The target is a FIMAH domain-containing protein from Paenibacillus.

Target sequence: MDLAVLENILNQYMASGEVKVPLANQLSQSIKQARHQWDKGSADQAVKKLEDFQKHLNKKSMAPYVTEAAKRTLHSRSQSLIQVWSS

Starting minibinder: STAKARRDLTIILKVLKPLIDEFAKKYPDLEDEDQKKRFKGAKEAFAELQEFNKLEGPSAEEIEARSKQALRAIDTVLDVAEEVEAARAAQ

A model of the two together, with the target as the first chain:
Amino acid sequence: MDLAVLENILNQYMASGEVKVPLANQLSQSIKQARHQWDKGSADQAVKKLEDFQKHLNKKSMAPYVTEAAKRTLHSRSQSLIQVWSS
Amino acid sequence: STAKARRDLTIILKVLKPLIDEFAKKYPDLEDEDQKKRFKGAKEAFAELQEFNKLEGPSAEEIEARSKQALRAIDTVLDVAEEVEAARAAQ
């Protein structure tokens, strides 16, 4: 339920080719930004960076760069983290 | 590494180019001034990034910074396209 779990899952999908450039780069950047904000104590901003992660993930034009299974897993895990960080 | 950073930028630019070309083909009569300015900015960024990618001296960090610019240009083209389609759907 933390950001490290989301990052590890993303890294596994990148290694398997289930998430590809340029989407891989967008998602990795969003995670790094969320971690930075969280480590600063800025939970509201960290949540915004995870919402950016989801925006990139769900763009129709990015569909060729992610499998549907990876997309659903990444969305679900990021949504759970958003809910935890928002409560 | 410098080599990985350059490979990633090259791939990002290969994705950005057809997005720009398809946007121009699909929306040749774009009239909204803000949308025109944003699309023009993405085209200019692409041209600058193509020239940057020919340089052999930049560090991995410099190349990664330019990849962020390229990713922002992709976001801009996609965002403007979605705005145009949403406006058409509302009519």

All structures and binding outcomes here are computational estimates, and none has been measured.

## Two aromatic side chains

What is the net effect of changing the binder's V to F at position 15 and E to W at position 82? A loss in predicted binding. Neither the starting design nor this mutant settles convincingly on the target, so contacts cannot explain the difference. The starting design stays.

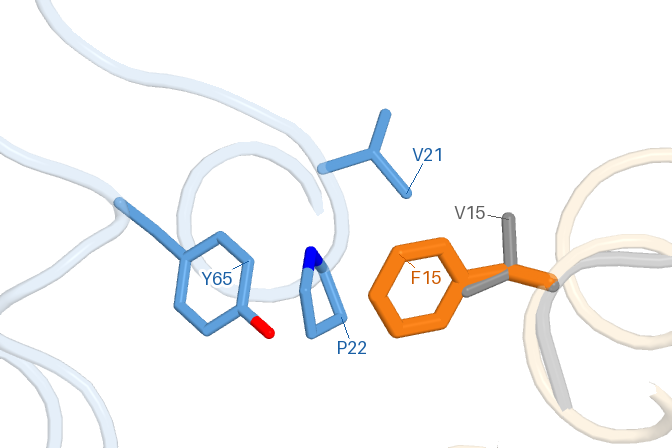
V to F at position 15 near target V21, P22 and Y65, with the old side chain overlaid in gray, the new one in orange and target residues in blue. Dashes in these pictures mark polar contacts in a single prediction; the text counts only contacts that most of the models share.

## Hydrophobic swaps on two helices

Do L to F at position 19 and I to L at position 74 make a better binder? Yes, a far better one by prediction. A credible binding pose appears, with F19 on the binder's first helix resting against target S61 and M62, and L74 on its third helix against target P22. These greasy side chains may fit the surface better than the old pair, though their contributions cannot be separated. Both carry forward.

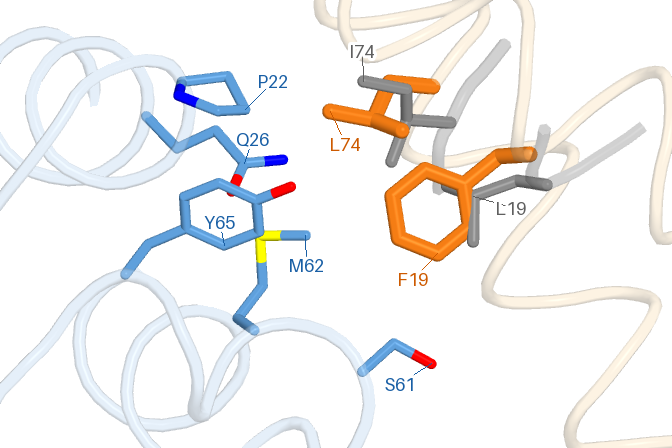
L to F at position 19 and I to L at position 74, with target P22, Q26, S61, M62 and Y65.

## Phenylalanine at 74

How does L to F at position 74 change engagement with the target? It sharply weakens predicted engagement. The leucine sits against target P22, whereas the mutant has no dependable pose. A rigid aromatic ring is probably too large for that spot.

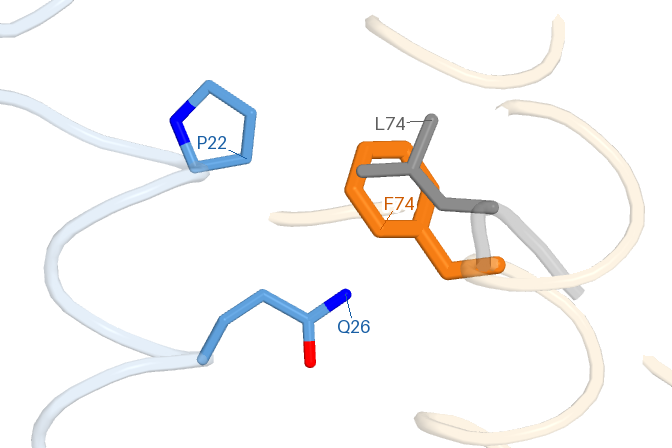
L to F at position 74, beside target P22 and Q26.

## Arginine at 82

What is the verdict on E to R at position 82? Strongly detrimental, the model says. Binder E82 lies against target K59 and forms a salt bridge with it. Arginine puts a positive charge beside that positive lysine, which likely explains why the binder no longer docks reliably.

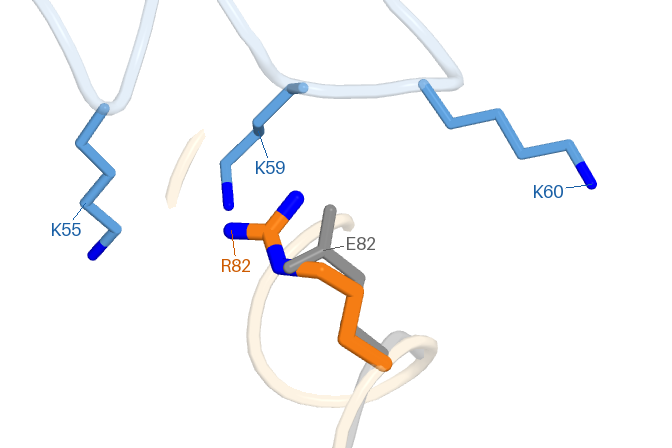
E to R at position 82, overlaid on the earlier pose near target K55, K59 and K60.

## Tryptophan at 82

Does E to W at position 82, on its own, bring a net gain or loss? A large loss in expected binding, with no clear pose left. Tryptophan offers plenty of surface but cannot replace the salt bridge to target K59. Removing the negative charge may be damaging even without reversing it, although bulk could also matter.

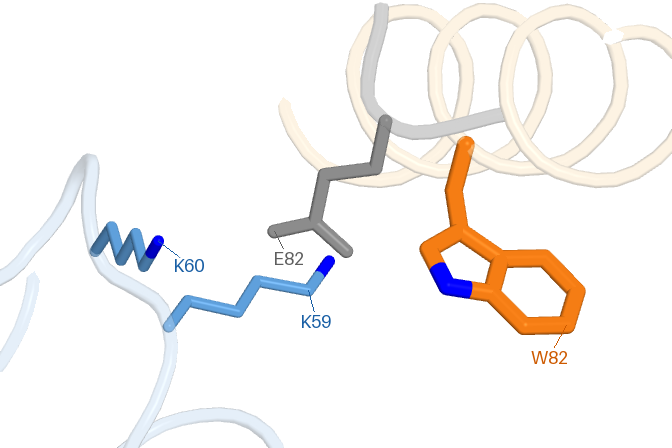
E to W at position 82, with target K59 and K60.

## One smaller side chain, one larger

Is the binder better with I to A at position 11 and L to F at position 74? No, it is predicted to bind far worse. Binder I11 covers target V21 and binder L74 meets target P22, but the mutant cannot be placed with confidence. The phenylalanine is already very costly alone, so the alanine's effect remains unknown.

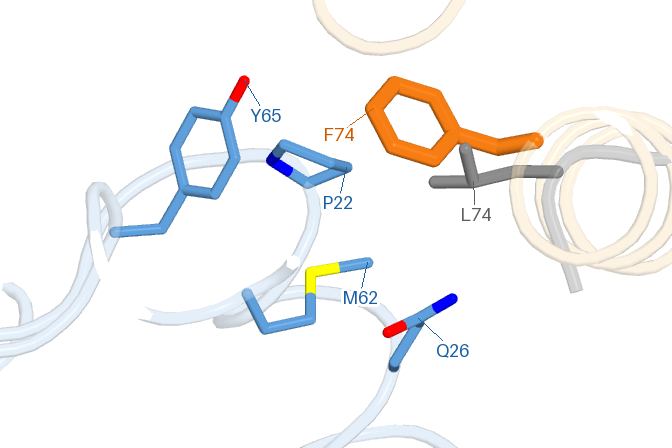
L to F at position 74, with target P22, Q26, M62 and Y65.

## Histidine at 75

What does D to H at position 75 do to engagement? It greatly weakens it in the model, leaving the pose uncertain. Binder D75 only grazes target Q26, H56 and K59, so there is no strong contact to lose. Perhaps the larger ring crowds these neighbours.

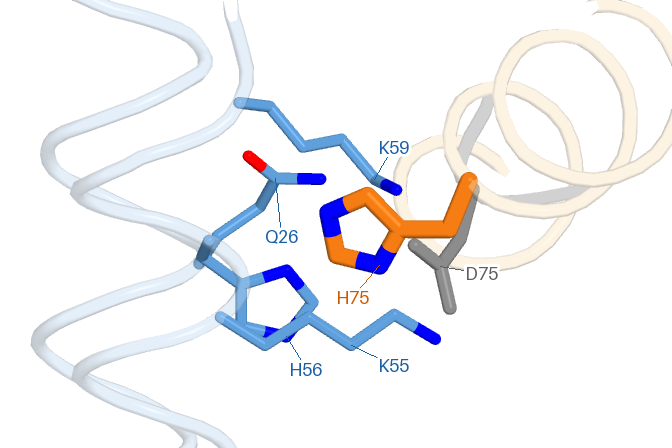
D to H at position 75, overlaid on the earlier pose near target Q26, K55, H56 and K59.

## Serine and lysine on the third helix

How do D to S at position 75 and E to K at position 82 fare? Predicted binding suffers badly, and no firm pose remains. Binder D75 makes only glancing contacts, while E82 pairs with target K59. Lysine probably repels that partner, as arginine seems to, but the serine's share is unresolved.

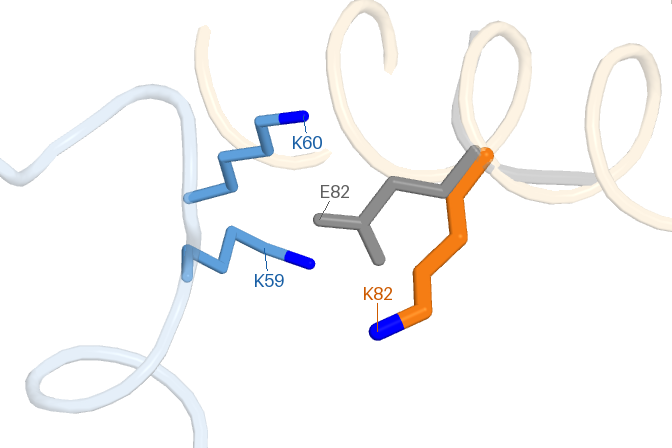
E to K at position 82, overlaid on the earlier pose beside target K59 and K60.

## Aspartate at 71

Where does L to D at position 71 leave binding overall? Much lower, by prediction. Binder L71 nestles against target N25 and Q26, and the mutant finds no convincing placement. Even polar residues offer surface for a leucine to cover, and burying a short, charged aspartate there is probably costly.

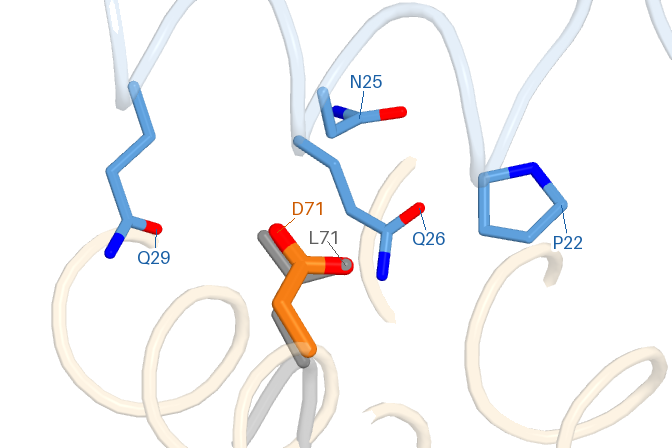
L to D at position 71, overlaid on the earlier pose near target P22, N25, Q26 and Q29.

## Tryptophan at 12, arginine at 68

Do I to W at position 12 and K to R at position 68 beat the best design so far? No, computed binding is far worse and the pose becomes unreliable. Binder I12 just brushes target V21, P22 and N25, as binder K68 does target Q29. Light contact need not mean spare room, and either larger side chain could be responsible.

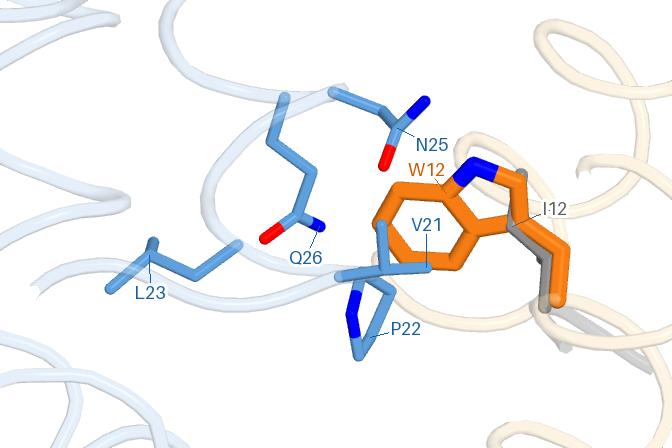
I to W at position 12, overlaid on the earlier pose near target V21, P22 and N25.

## Leucines in place of acids

How is engagement affected by D to L at position 79 and E to L at position 82? It is predicted to fall steeply. Binder D79 forms salt bridges with target K55 and K59, and binder E82 also pairs with K59. Leucines cannot supply that attraction, a plausible reason the mutant lacks a settled pose.

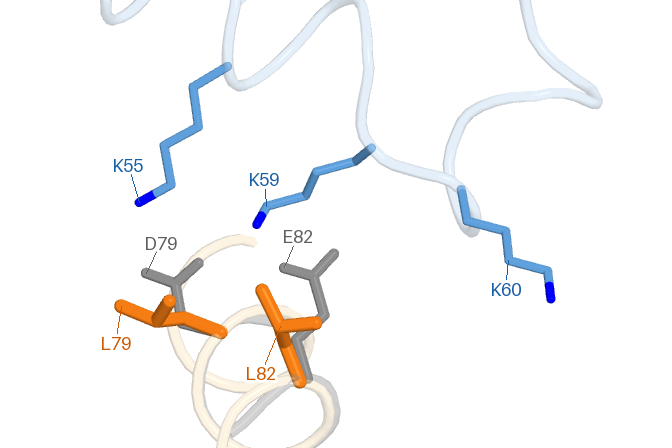
D to L at position 79 and E to L at position 82, overlaid on the earlier pose near target K55, K59 and K60.

## Glutamate at 75, phenylalanine at 78

What is the verdict on D to E at position 75 with L to F at position 78? Very harmful to modelled binding, with no trustworthy pose. Binder L78 lies against target K59 and S61, while binder D75 skims the surface nearby. Both substitutions preserve charge and add size, which suggests crowding at one or both sites.

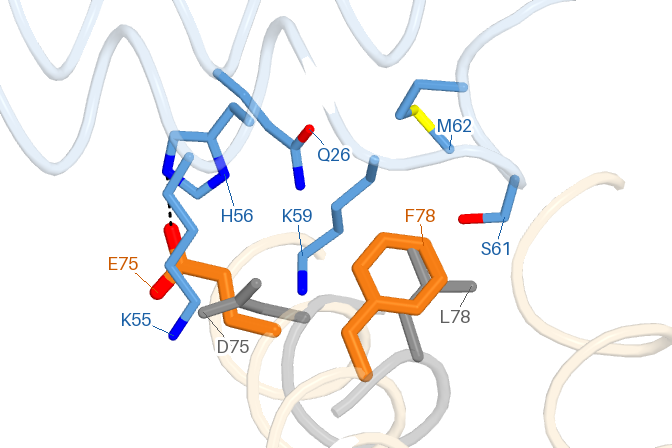
D to E at position 75 and L to F at position 78, with target Q26, H56, K59 and S61.

## Threonine at 75, isoleucine at 78

What is the net result of D to T at position 75 and L to I at position 78? A gain in predicted binding. Where aspartate hardly reaches the target, threonine makes a hydrogen bond to its Q26. Isoleucine keeps the leucine's contacts with target K59 and S61. The new bond is a tempting explanation, but neither substitution is tested alone. Both join the best design so far.

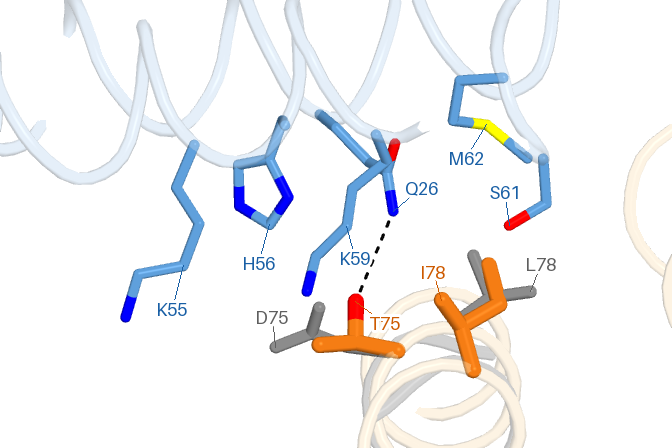
D to T at position 75 and L to I at position 78, with target Q26, H56, K59 and S61.

## Asparagine at 68

Does K to N at position 68 make a better binder? Yes, it is expected to bind better. The lysine only flicks past target Q29, whereas asparagine sits against it. A short, neutral amide may suit that glutamine better than a long, charged chain does. N68 is kept.

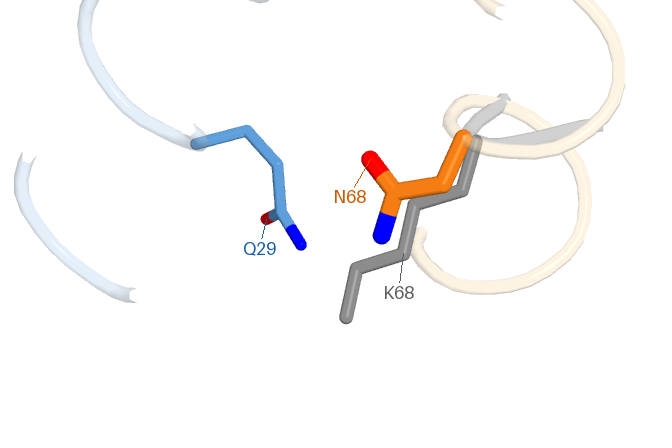
K to N at position 68, beside target Q29.

## Two hydroxyl groups

How do I to Y at position 12 and L to T at position 74 alter engagement? They weaken it severely in the prediction, and the pose is no longer clear. In the best design so far, binder I12 and L74 both press on target P22. Bulkier tyrosine or smaller, more polar threonine could each spoil the fit around the proline ring.

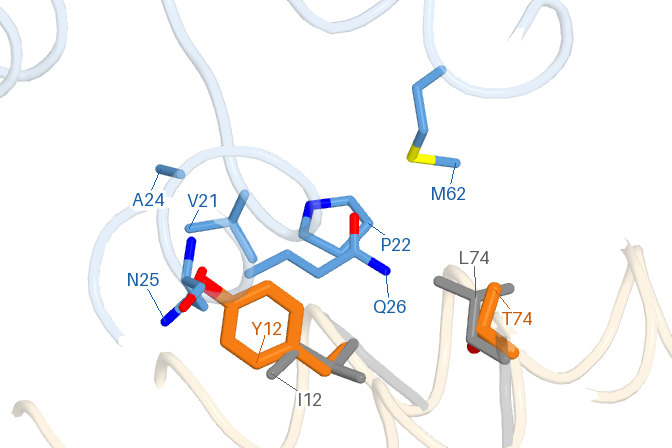
I to Y at position 12 and L to T at position 74, overlaid on the earlier pose near target V21, P22, N25 and Q26.

## Histidine at 46

Is F to H at position 46 helpful, harmful or neutral? About neutral for predicted binding. Neither side chain at this site on the binder's second helix makes lasting contact with the target, which probably explains the indifference. The best design so far is unchanged.

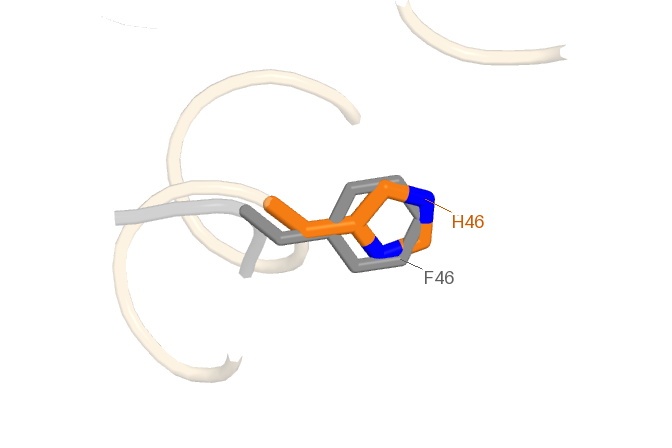
F to H at position 46, with no target residue close enough to show.

## Glutamate at 14

What is the net effect of K to E at position 14? Essentially none on computed binding. Neither the lysine nor the glutamate touches the target consistently, so this charge reversal, unlike the one at position 82, seems to have no pairing to disrupt. The binder keeps K14.

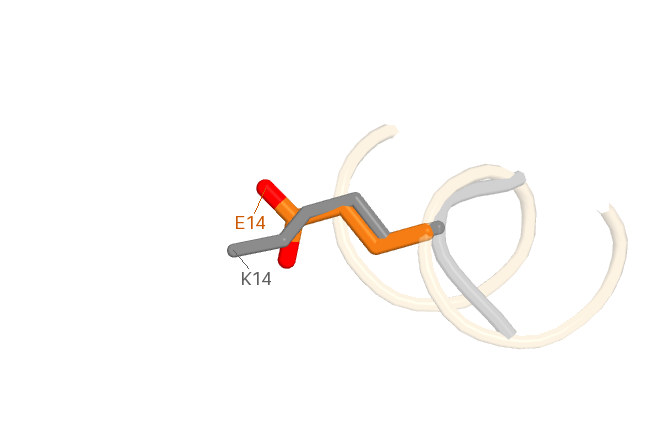
K to E at position 14, with no target residue near enough to draw.

## Lysine at 18, histidine at 46

Do P to K at position 18 and F to H at position 46 improve on the best design so far? Yes, predicted binding improves. The proline has no regular target contact, the lysine lightly touches target Y65, and position 46 stays out of the interface. Binder I12 also gains packing against target V21 and N25.

Because the histidine alone is neutral, the lysine is the likelier cause. Proline disrupts helices, so replacing it may let the first helix sit more snugly. Both substitutions are kept.

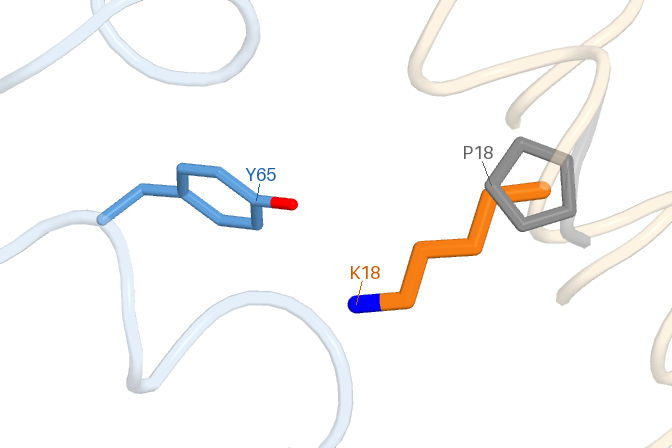
P to K at position 18, beside target Y65.

## What this target wants

That last mutant is the best design overall, predicted to bind far better than the start. It carries K18, F19, H46, N68, L74, T75 and I78.

Final sequence: STAKARRDLTIILKVLKKFIDEFAKKYPDLEDEDQKKRFKGAKEAHAELQEFNKLEGPSAEEIEARSNQALRALTTVIDVAEEVEAARAAQ

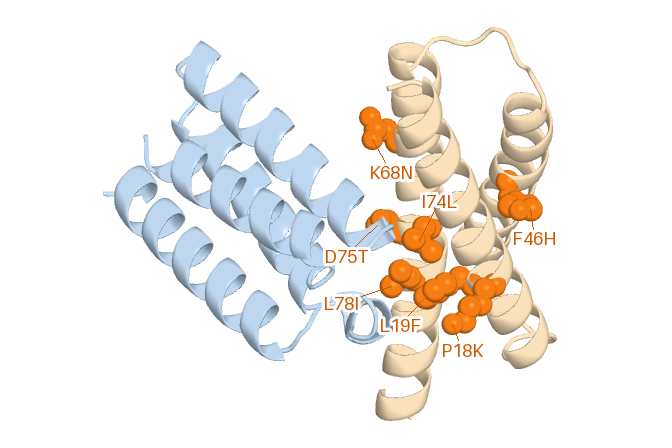
The final complex, with the target in pale blue, the binder in pale orange and side chains that differ from the start as orange spheres.

The predictions favor aliphatic side chains around target V21 and P22, supplied by binder I11, I12, V15, L71 and L74. Alongside them, the binder's aromatic F19 covers target S61 and M62. At target K59, they favor acids at binder positions 79 and 82, with an aliphatic residue at 78. Short polar side chains suit the target's amides, with binder D8, T75 and N68 hydrogen bonding to target N25, Q26 and Q29, respectively.

The same predictions argue against phenylalanine at binder position 74, histidine at 75, aspartate at 71 and giving up the acid at 82. More tentatively, they discourage large rings at 12 and 78, and a proline at 18 in the first helix.